The starting design is a 76-residue minibinder that lays two helices against its target, acyl carrier protein.

Target sequence: MPSTADEPQLLDEVRDLLAATVEDLTVEEIDPDSSLQDDLGVDSLARLELVAAIEDRWQIEVPQEQAEQLTTVRQIAAHLAQAVAAPAGGTA

Starting design: MIRYRRYHRRYYRRRRRRERRLRRLYAKLPAYLQQYRILAALQRASGGRDAEIARLLRRVARMIQVAIDEIARALA

The two are predicted to dock like this:
């Protein structure tokens, strides 16, 4: 069972994925508590691309309303940790 | 002098970042439109019953809408 104790590793992985999604953004520039849009300049499309990459990599769904509330890397990593720990309804 | 230089650098960085964002948006919009066309053709070939293709179509449609909205906002 994955645990929320893995959140620091997920935070690093999300940070790396964001830097790969936005070419003008380096890992060093990504403070986990910085606003994606206001501080890091990540536009709404890039944010959706990041969410989609997360959904595909960890095989989860992020509902649109929750995705709109995730404005920092730390928030994304926390959501991901909880989503990965939850029972998947997914494979039948 | 130094204050003027800092204002100029800050303005130039913001302007350059906006220009690069617009270039990315303009490049990505046609790619997502093509991706949508491909997924729609795959769904037609699957008889419209593939739930994963349907999900991807909704995702790409949302990306197209958001890209259009972001371009419009940047041009305002």
């Amino acid at each position: 069972m994955p645990s929320t104790a893995d959140e620091p590793q997920l935070l690093d992985e999300v940070r790396d994925l964001l830097a790969a999604t936005v070419e003008d953004l380096t890992v060093e520039e990504i403070d986990p508590d910085s606003s994606l849009q206001d501080d890091l300049g990540v536009d709404s499309l890039a944010r959706l691309e990041l969410v989609a990459a997360i959904e595909d990599r960890w095989q989860i769904e992020v509902p649109q309303e929750q995705a709109e509330q995730l404005t920092t890397v730390r928030q994304i990593a926390a959501h991901l940790a909880q989503a990965v720990a939850a029972p998947a309804g997914g494979t039948a | 002098m130094i204050r003027y230089r800092r204002y100029h650098r800050r303005y130039y960085r913001r302007r350059r970042r906006r220009e690069r964002r617009l270039r990315r948006l303009y490049a990505k919009l046609p790619a997502y439109l093509q991706q949508y066309r491909i997924l729609a053709a795959l769904q037609r070939a699957s008889g419209g019953r593939d739930a994963e293709i349907a999900r991807l179509l909704r995702r790409v449609a949302r990306m197209i809408q958001v890209a259009i909205d972001e371009i419009a906002r940047a041009l305002a």

Structures and outcomes alike are computed, with each effect resting on a prediction of the interface rather than a measurement.

On the binder's first helix, R20 and K28 form salt bridges with target D24 and E49, respectively, while L25 and Y32 lie against target L45. On its second helix, R59 pairs with target E55 and D56, M63 and V66 cover target L45 and L48, and E70 hydrogen-bonds to target S44. Every substitution below is in the binder and is judged against the parent sequence, the best design up to that point.

## Design 1

R20K, K28R and Y32H: a better binder, by prediction. The new side chains keep the polar links to target D24 and E49, although some packing is lost. The unchanged binder R24 now hydrogen-bonds to the backbone of target T21 and lies against target A46, which may explain the gain. This becomes the parent sequence.

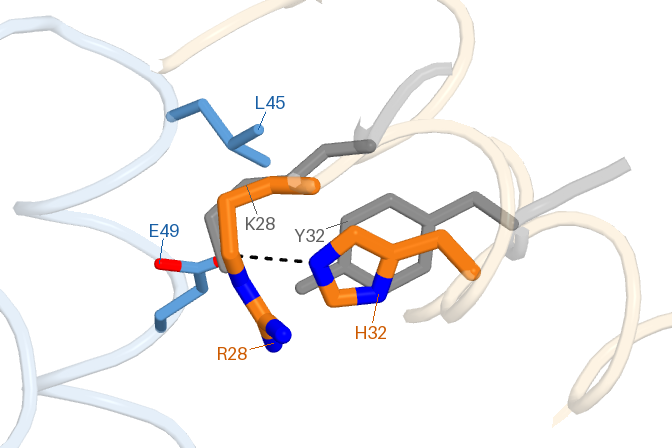
Y32H and K28R beside target L45 and E49, with old side chains gray, new ones orange and target residues blue. Here and below, any dashes link polar atoms that lie close in one sampled model; the text follows the consensus of the predictions, so the two can differ.

## Design 2

Introducing R21F, R59Y and R62Q is predicted to lower binding sharply, leaving no reliable pose. Each removes a positive charge facing an acidic target, and binder R59's salt bridges to target E55 and D56 seem the costliest loss.

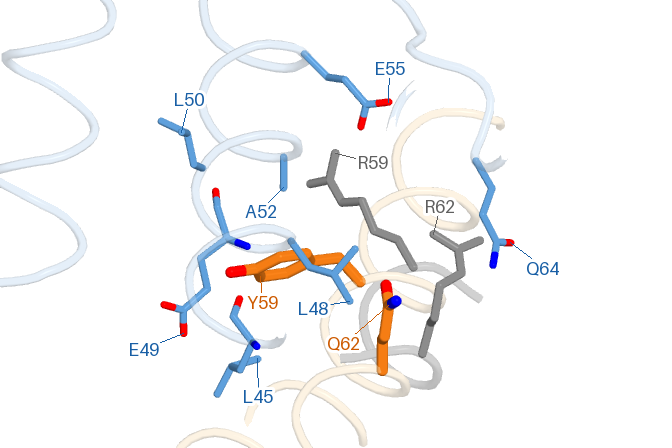
R59Y and R62Q, overlaid on the parent pose, near target L48, A52, E55 and Q64.

## Design 3

After R24K, R28H and E70D, the binder is expected to hold on far more loosely, and its placement is uncertain. Binder R24 bridges target D43 and E49 in the parent, a span that lysine's single amino group may not manage. Histidine, mostly neutral, is also unlikely to keep binder R28's salt bridge.

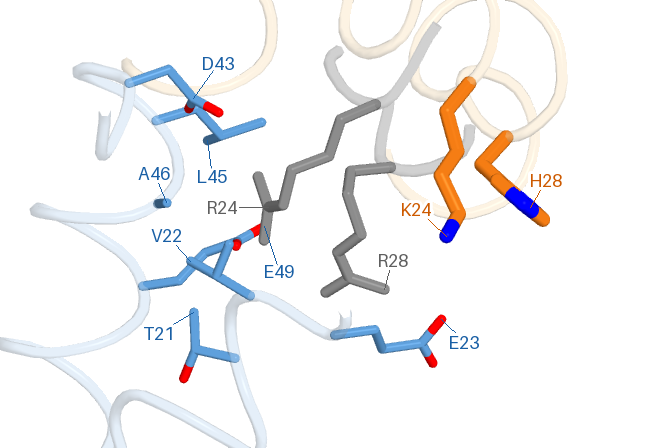
R24K and R28H, overlaid on the parent pose, near target T21, D43 and E49.

## Design 4

By the model's reckoning, the R24N, R59F, R62W variant is a much weaker binder, with no dependable pose. Neutral side chains cannot reproduce the salt bridges of binder R24 and R59, which probably matter more than binder R62's glancing contacts.

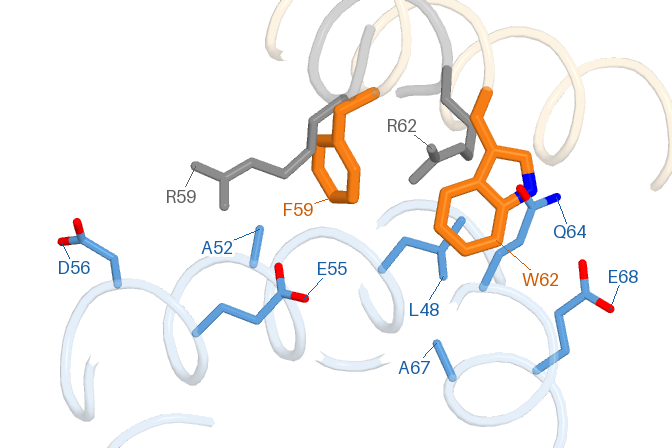
R62W and R59F near target L48, E55, D56 and Q64.

## Design 5

L25R and R55G: a far worse binder in the prediction, and not convincingly docked. Arginine brings charge to a position that rests on the hydrophobic target L45, while glycine may destabilize the second helix.

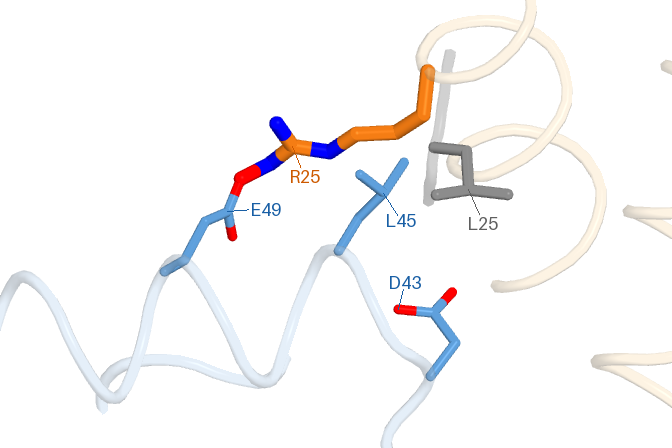
L25R near target D43, L45 and E49.

## Design 6

Introducing R24K, H32F and E70K is expected to weaken binding greatly, and no clear pose emerges. Besides disturbing the binder R24 network, these substitutions remove the groups through which binder H32 and E70 hydrogen-bond to target E49 and S44, respectively.

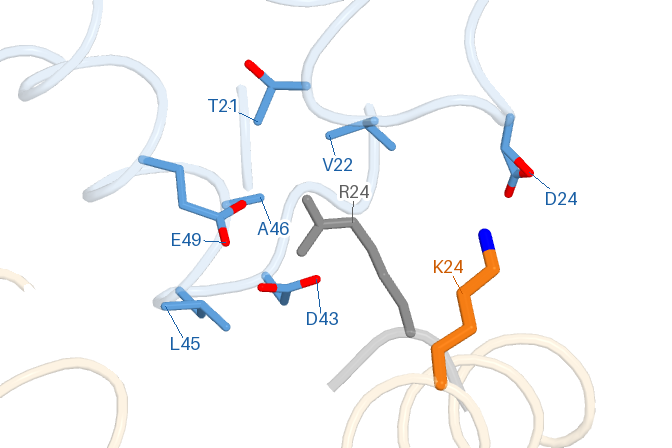
R24K, overlaid on the parent pose, near target T21, D43 and E49.

## Design 7

After D50S and R55Y, the modelled binder holds on more tightly. Binder R55 only grazes target E55 and E61, whereas tyrosine packs against both and hydrogen-bonds to target E55. Binder V66 and E70 also recover packing on target L45 and S44, respectively. The tyrosine is the likelier cause, since loop position 50 makes no lasting contact before or after, but it is not tested alone. This becomes the parent sequence.

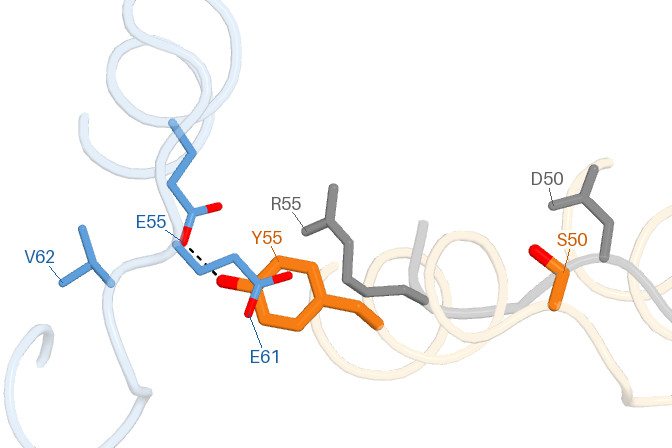
R55Y and D50S, with target E55, E61 and V62.

## Design 8

The model rates the K20Q, R59L variant a much weaker binder. Glutamine loses hold of target D24. Leucine still touches target A52 but cannot pair with target E55 and D56, suggesting that packing does not substitute for charge here.

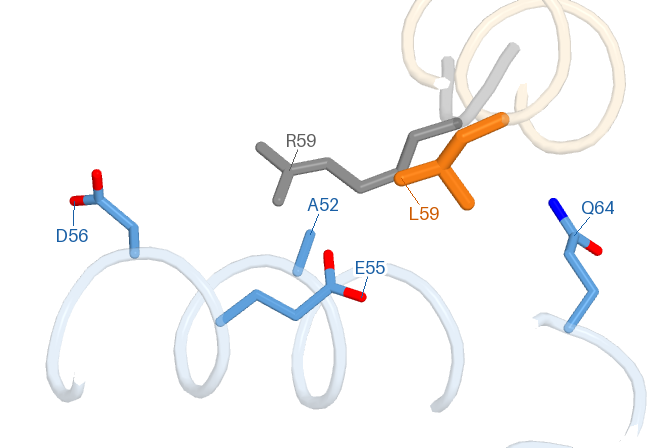
R59L near target A52, E55 and D56.

## Design 9

R24H and V66A: a worse binder, as computed. Histidine merely brushes target E23, giving up arginine's salt bridges and backbone hydrogen bond. The smaller alanine keeps contact with target S44 and L45 but no longer reaches target L48.

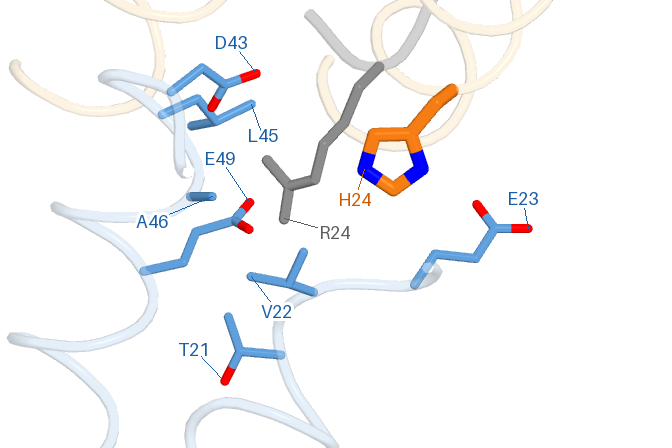
R24H near target T21, E23, D43 and E49.

## Design 10

Introducing R28K, Y55I and E70D is predicted to lower binding substantially. Lysine keeps the salt bridge to target E49, and aspartate still hydrogen-bonds to target S44. Isoleucine, however, loses tyrosine's contacts with target E55 and E61, making it the leading suspect.

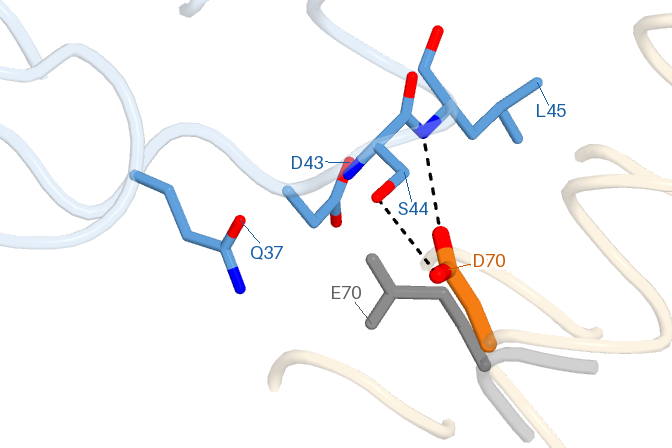
E70D near target D43, S44 and L45.

## Design 11

After L25R and M63Y, the predicted hold is far looser, with no trustworthy pose. Both original side chains cover target L45. Arginine is a poor partner for leucine, and a rigid tyrosine may not fit where flexible methionine settles among target L45, L48 and E49.

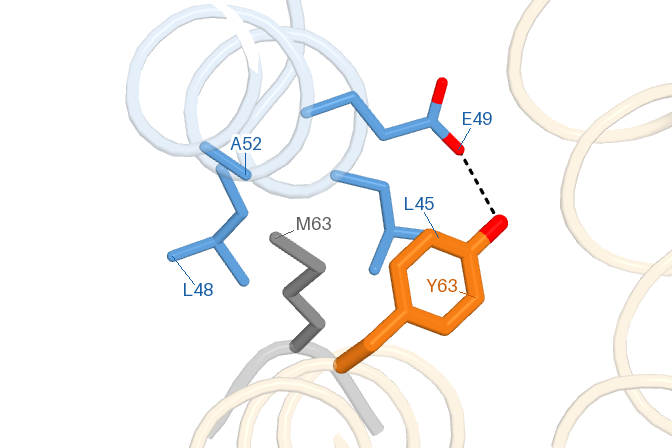
M63Y near target L45, L48 and E49.

## Design 12

By the model's reckoning, the R24H, Y26R variant is a weaker binder. Binder position 26 has no stable target contact in either form. The loss therefore probably comes from histidine, which only skims target D43 and E49 where arginine forms salt bridges.

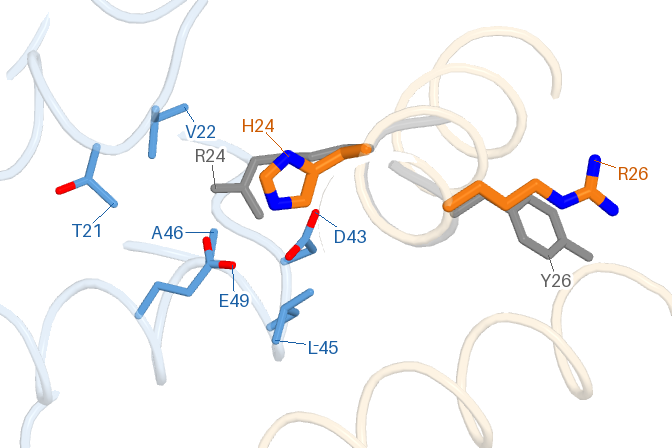
R24H and Y26R, with target T21, D43 and E49.

## Design 13

Q34A, Y36R and Q43M: probably a neutral change, according to the prediction. None of these positions engages the target before or after, which is consistent with their tolerance. The parent sequence is retained.

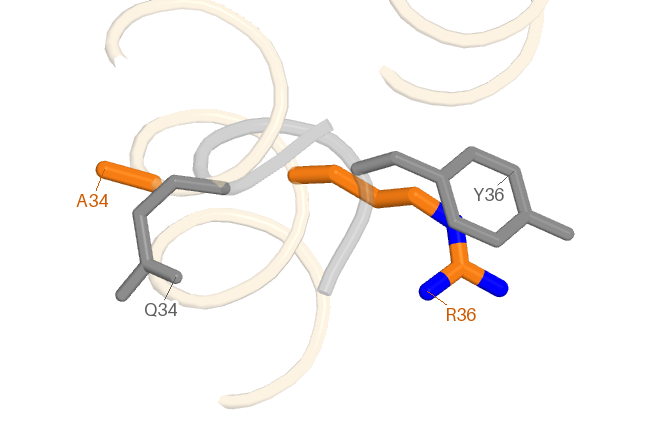
Q34A and Y36R, with no target residue close enough to be drawn.

## Design 14

Introducing H32M, Y55K and A67Q is expected to cut binding severely, leaving the pose unresolved. Methionine cannot match binder H32's hydrogen bond to target E49, and lysine lacks the ring that binder Y55 lays against target E55 and E61. Glutamine may also crowd target L45.

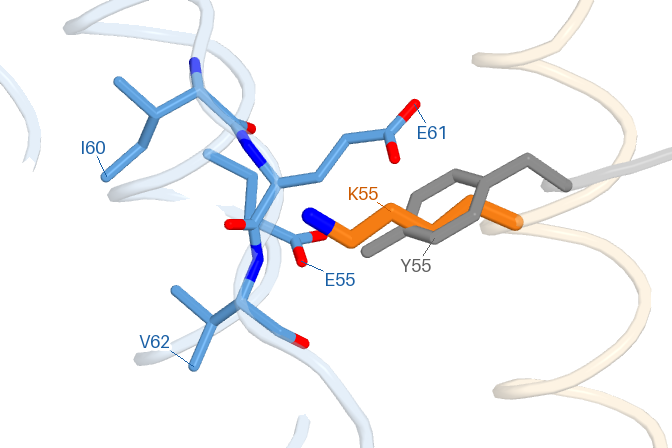
Y55K, overlaid on the parent pose, near target E55 and E61.

## Design 15

After K20R, R24Y and M63K, the binder's computed grip is much looser, and it has no settled position. Arginine at binder position 20 pairs with target D24 in the starting design. The likelier causes are thus the charge lost at position 24 and the charge placed against target L45 and L48.

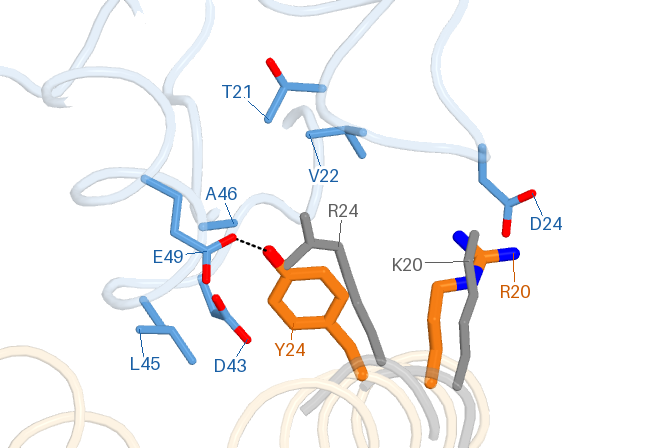
R24Y and K20R near target D24, D43 and E49.

## Design 16

The model judges the K20H, H32L, E70K variant a far weaker binder and cannot place it with confidence. The substitutions threaten polar links to target D24, E49 and S44, respectively. Lysine might seem suited to the nearby target D43, but it cannot accept hydrogen bonds from target S44 as glutamate can.

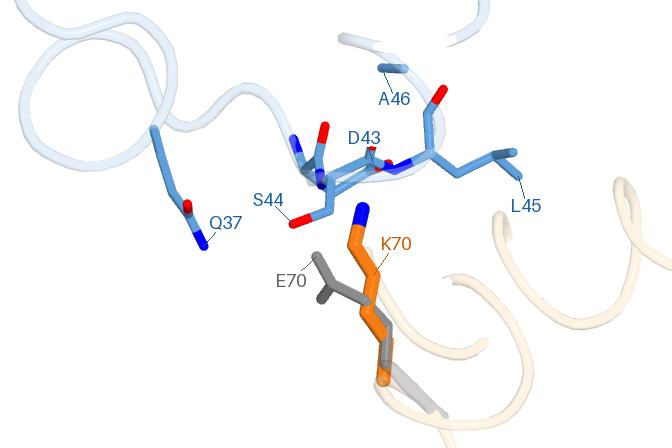
E70K, overlaid on the parent pose, near target D43 and S44.

## Design 17

R28H and R59K: predicted to be a much worse binder. Histidine hydrogen-bonds to target E49 but loses the salt bridge and the packing on target L45. Lysine keeps target E55 and reaches the backbone of target V62, yet lets go of target D56 and A52. Binder R24 also slips from target T21 and A46, so arginine's reach and shape may count alongside its charge.

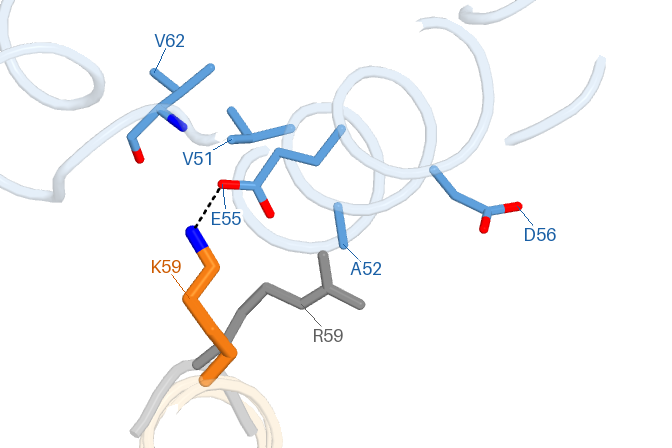
R59K near target A52, E55, D56 and V62.

## Design 18

Introducing K20R, R21A and L25K is predicted to lower binding steeply, with no credible pose. Alanine is probably too short to preserve binder R21's contact with target D43, and lysine puts a charge against target L45.

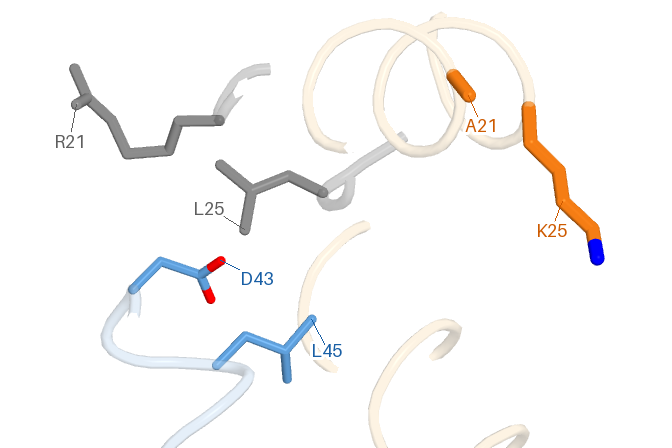
L25K and R21A, overlaid on the parent pose, near target D43 and L45.

## What the target wants

The best design overall is design 7, which carries R20K, K28R, Y32H, D50S and R55Y. It is predicted to bind far better than the starting design, through a confidently modelled interface.

Final sequence: MIRYRRYHRRYYRRRRRREKRLRRLYARLPAHLQQYRILAALQRASGGRSAEIAYLLRRVARMIQVAIDEIARALA

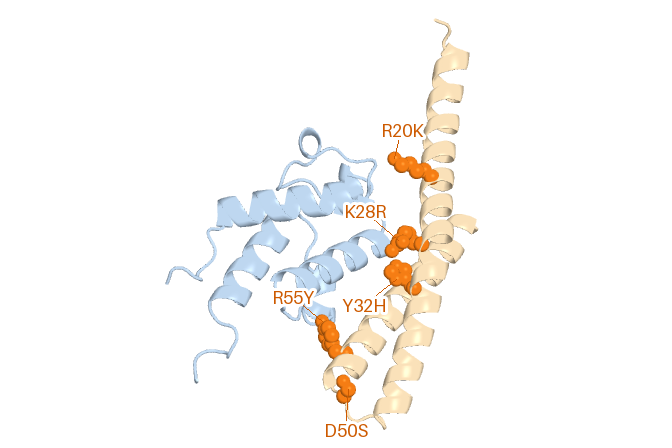
The final complex, with the target pale blue, the binder pale orange and side chains that differ from the start as orange spheres.

The predictions favor a hydrophobic center ringed by charged and hydrogen-bonding side chains, although no substitution is tested alone and each assignment is an inference. At the center, binder L25, M63 and V66 cover the patch formed by target L45 and L48. Around it, the model prefers arginine at binder position 24 for target D43 and E49, at 28 for target E49, and at 59 for target E55 and D56. Lysine or arginine at binder position 20 pairs with target D24.

The remaining polar contacts come from binder H32 at target E49, binder Y55 at target E55, and a carboxylate at binder position 70 that accepts hydrogen bonds from target S44. Binder positions 34, 36 and 43 appear free to vary.

The predictions argue against placing charge or extra bulk on the leucine patch, against trading the bridging arginines at 24 and 59 for neutral residues or even lysine, and against giving up the tyrosine at 55.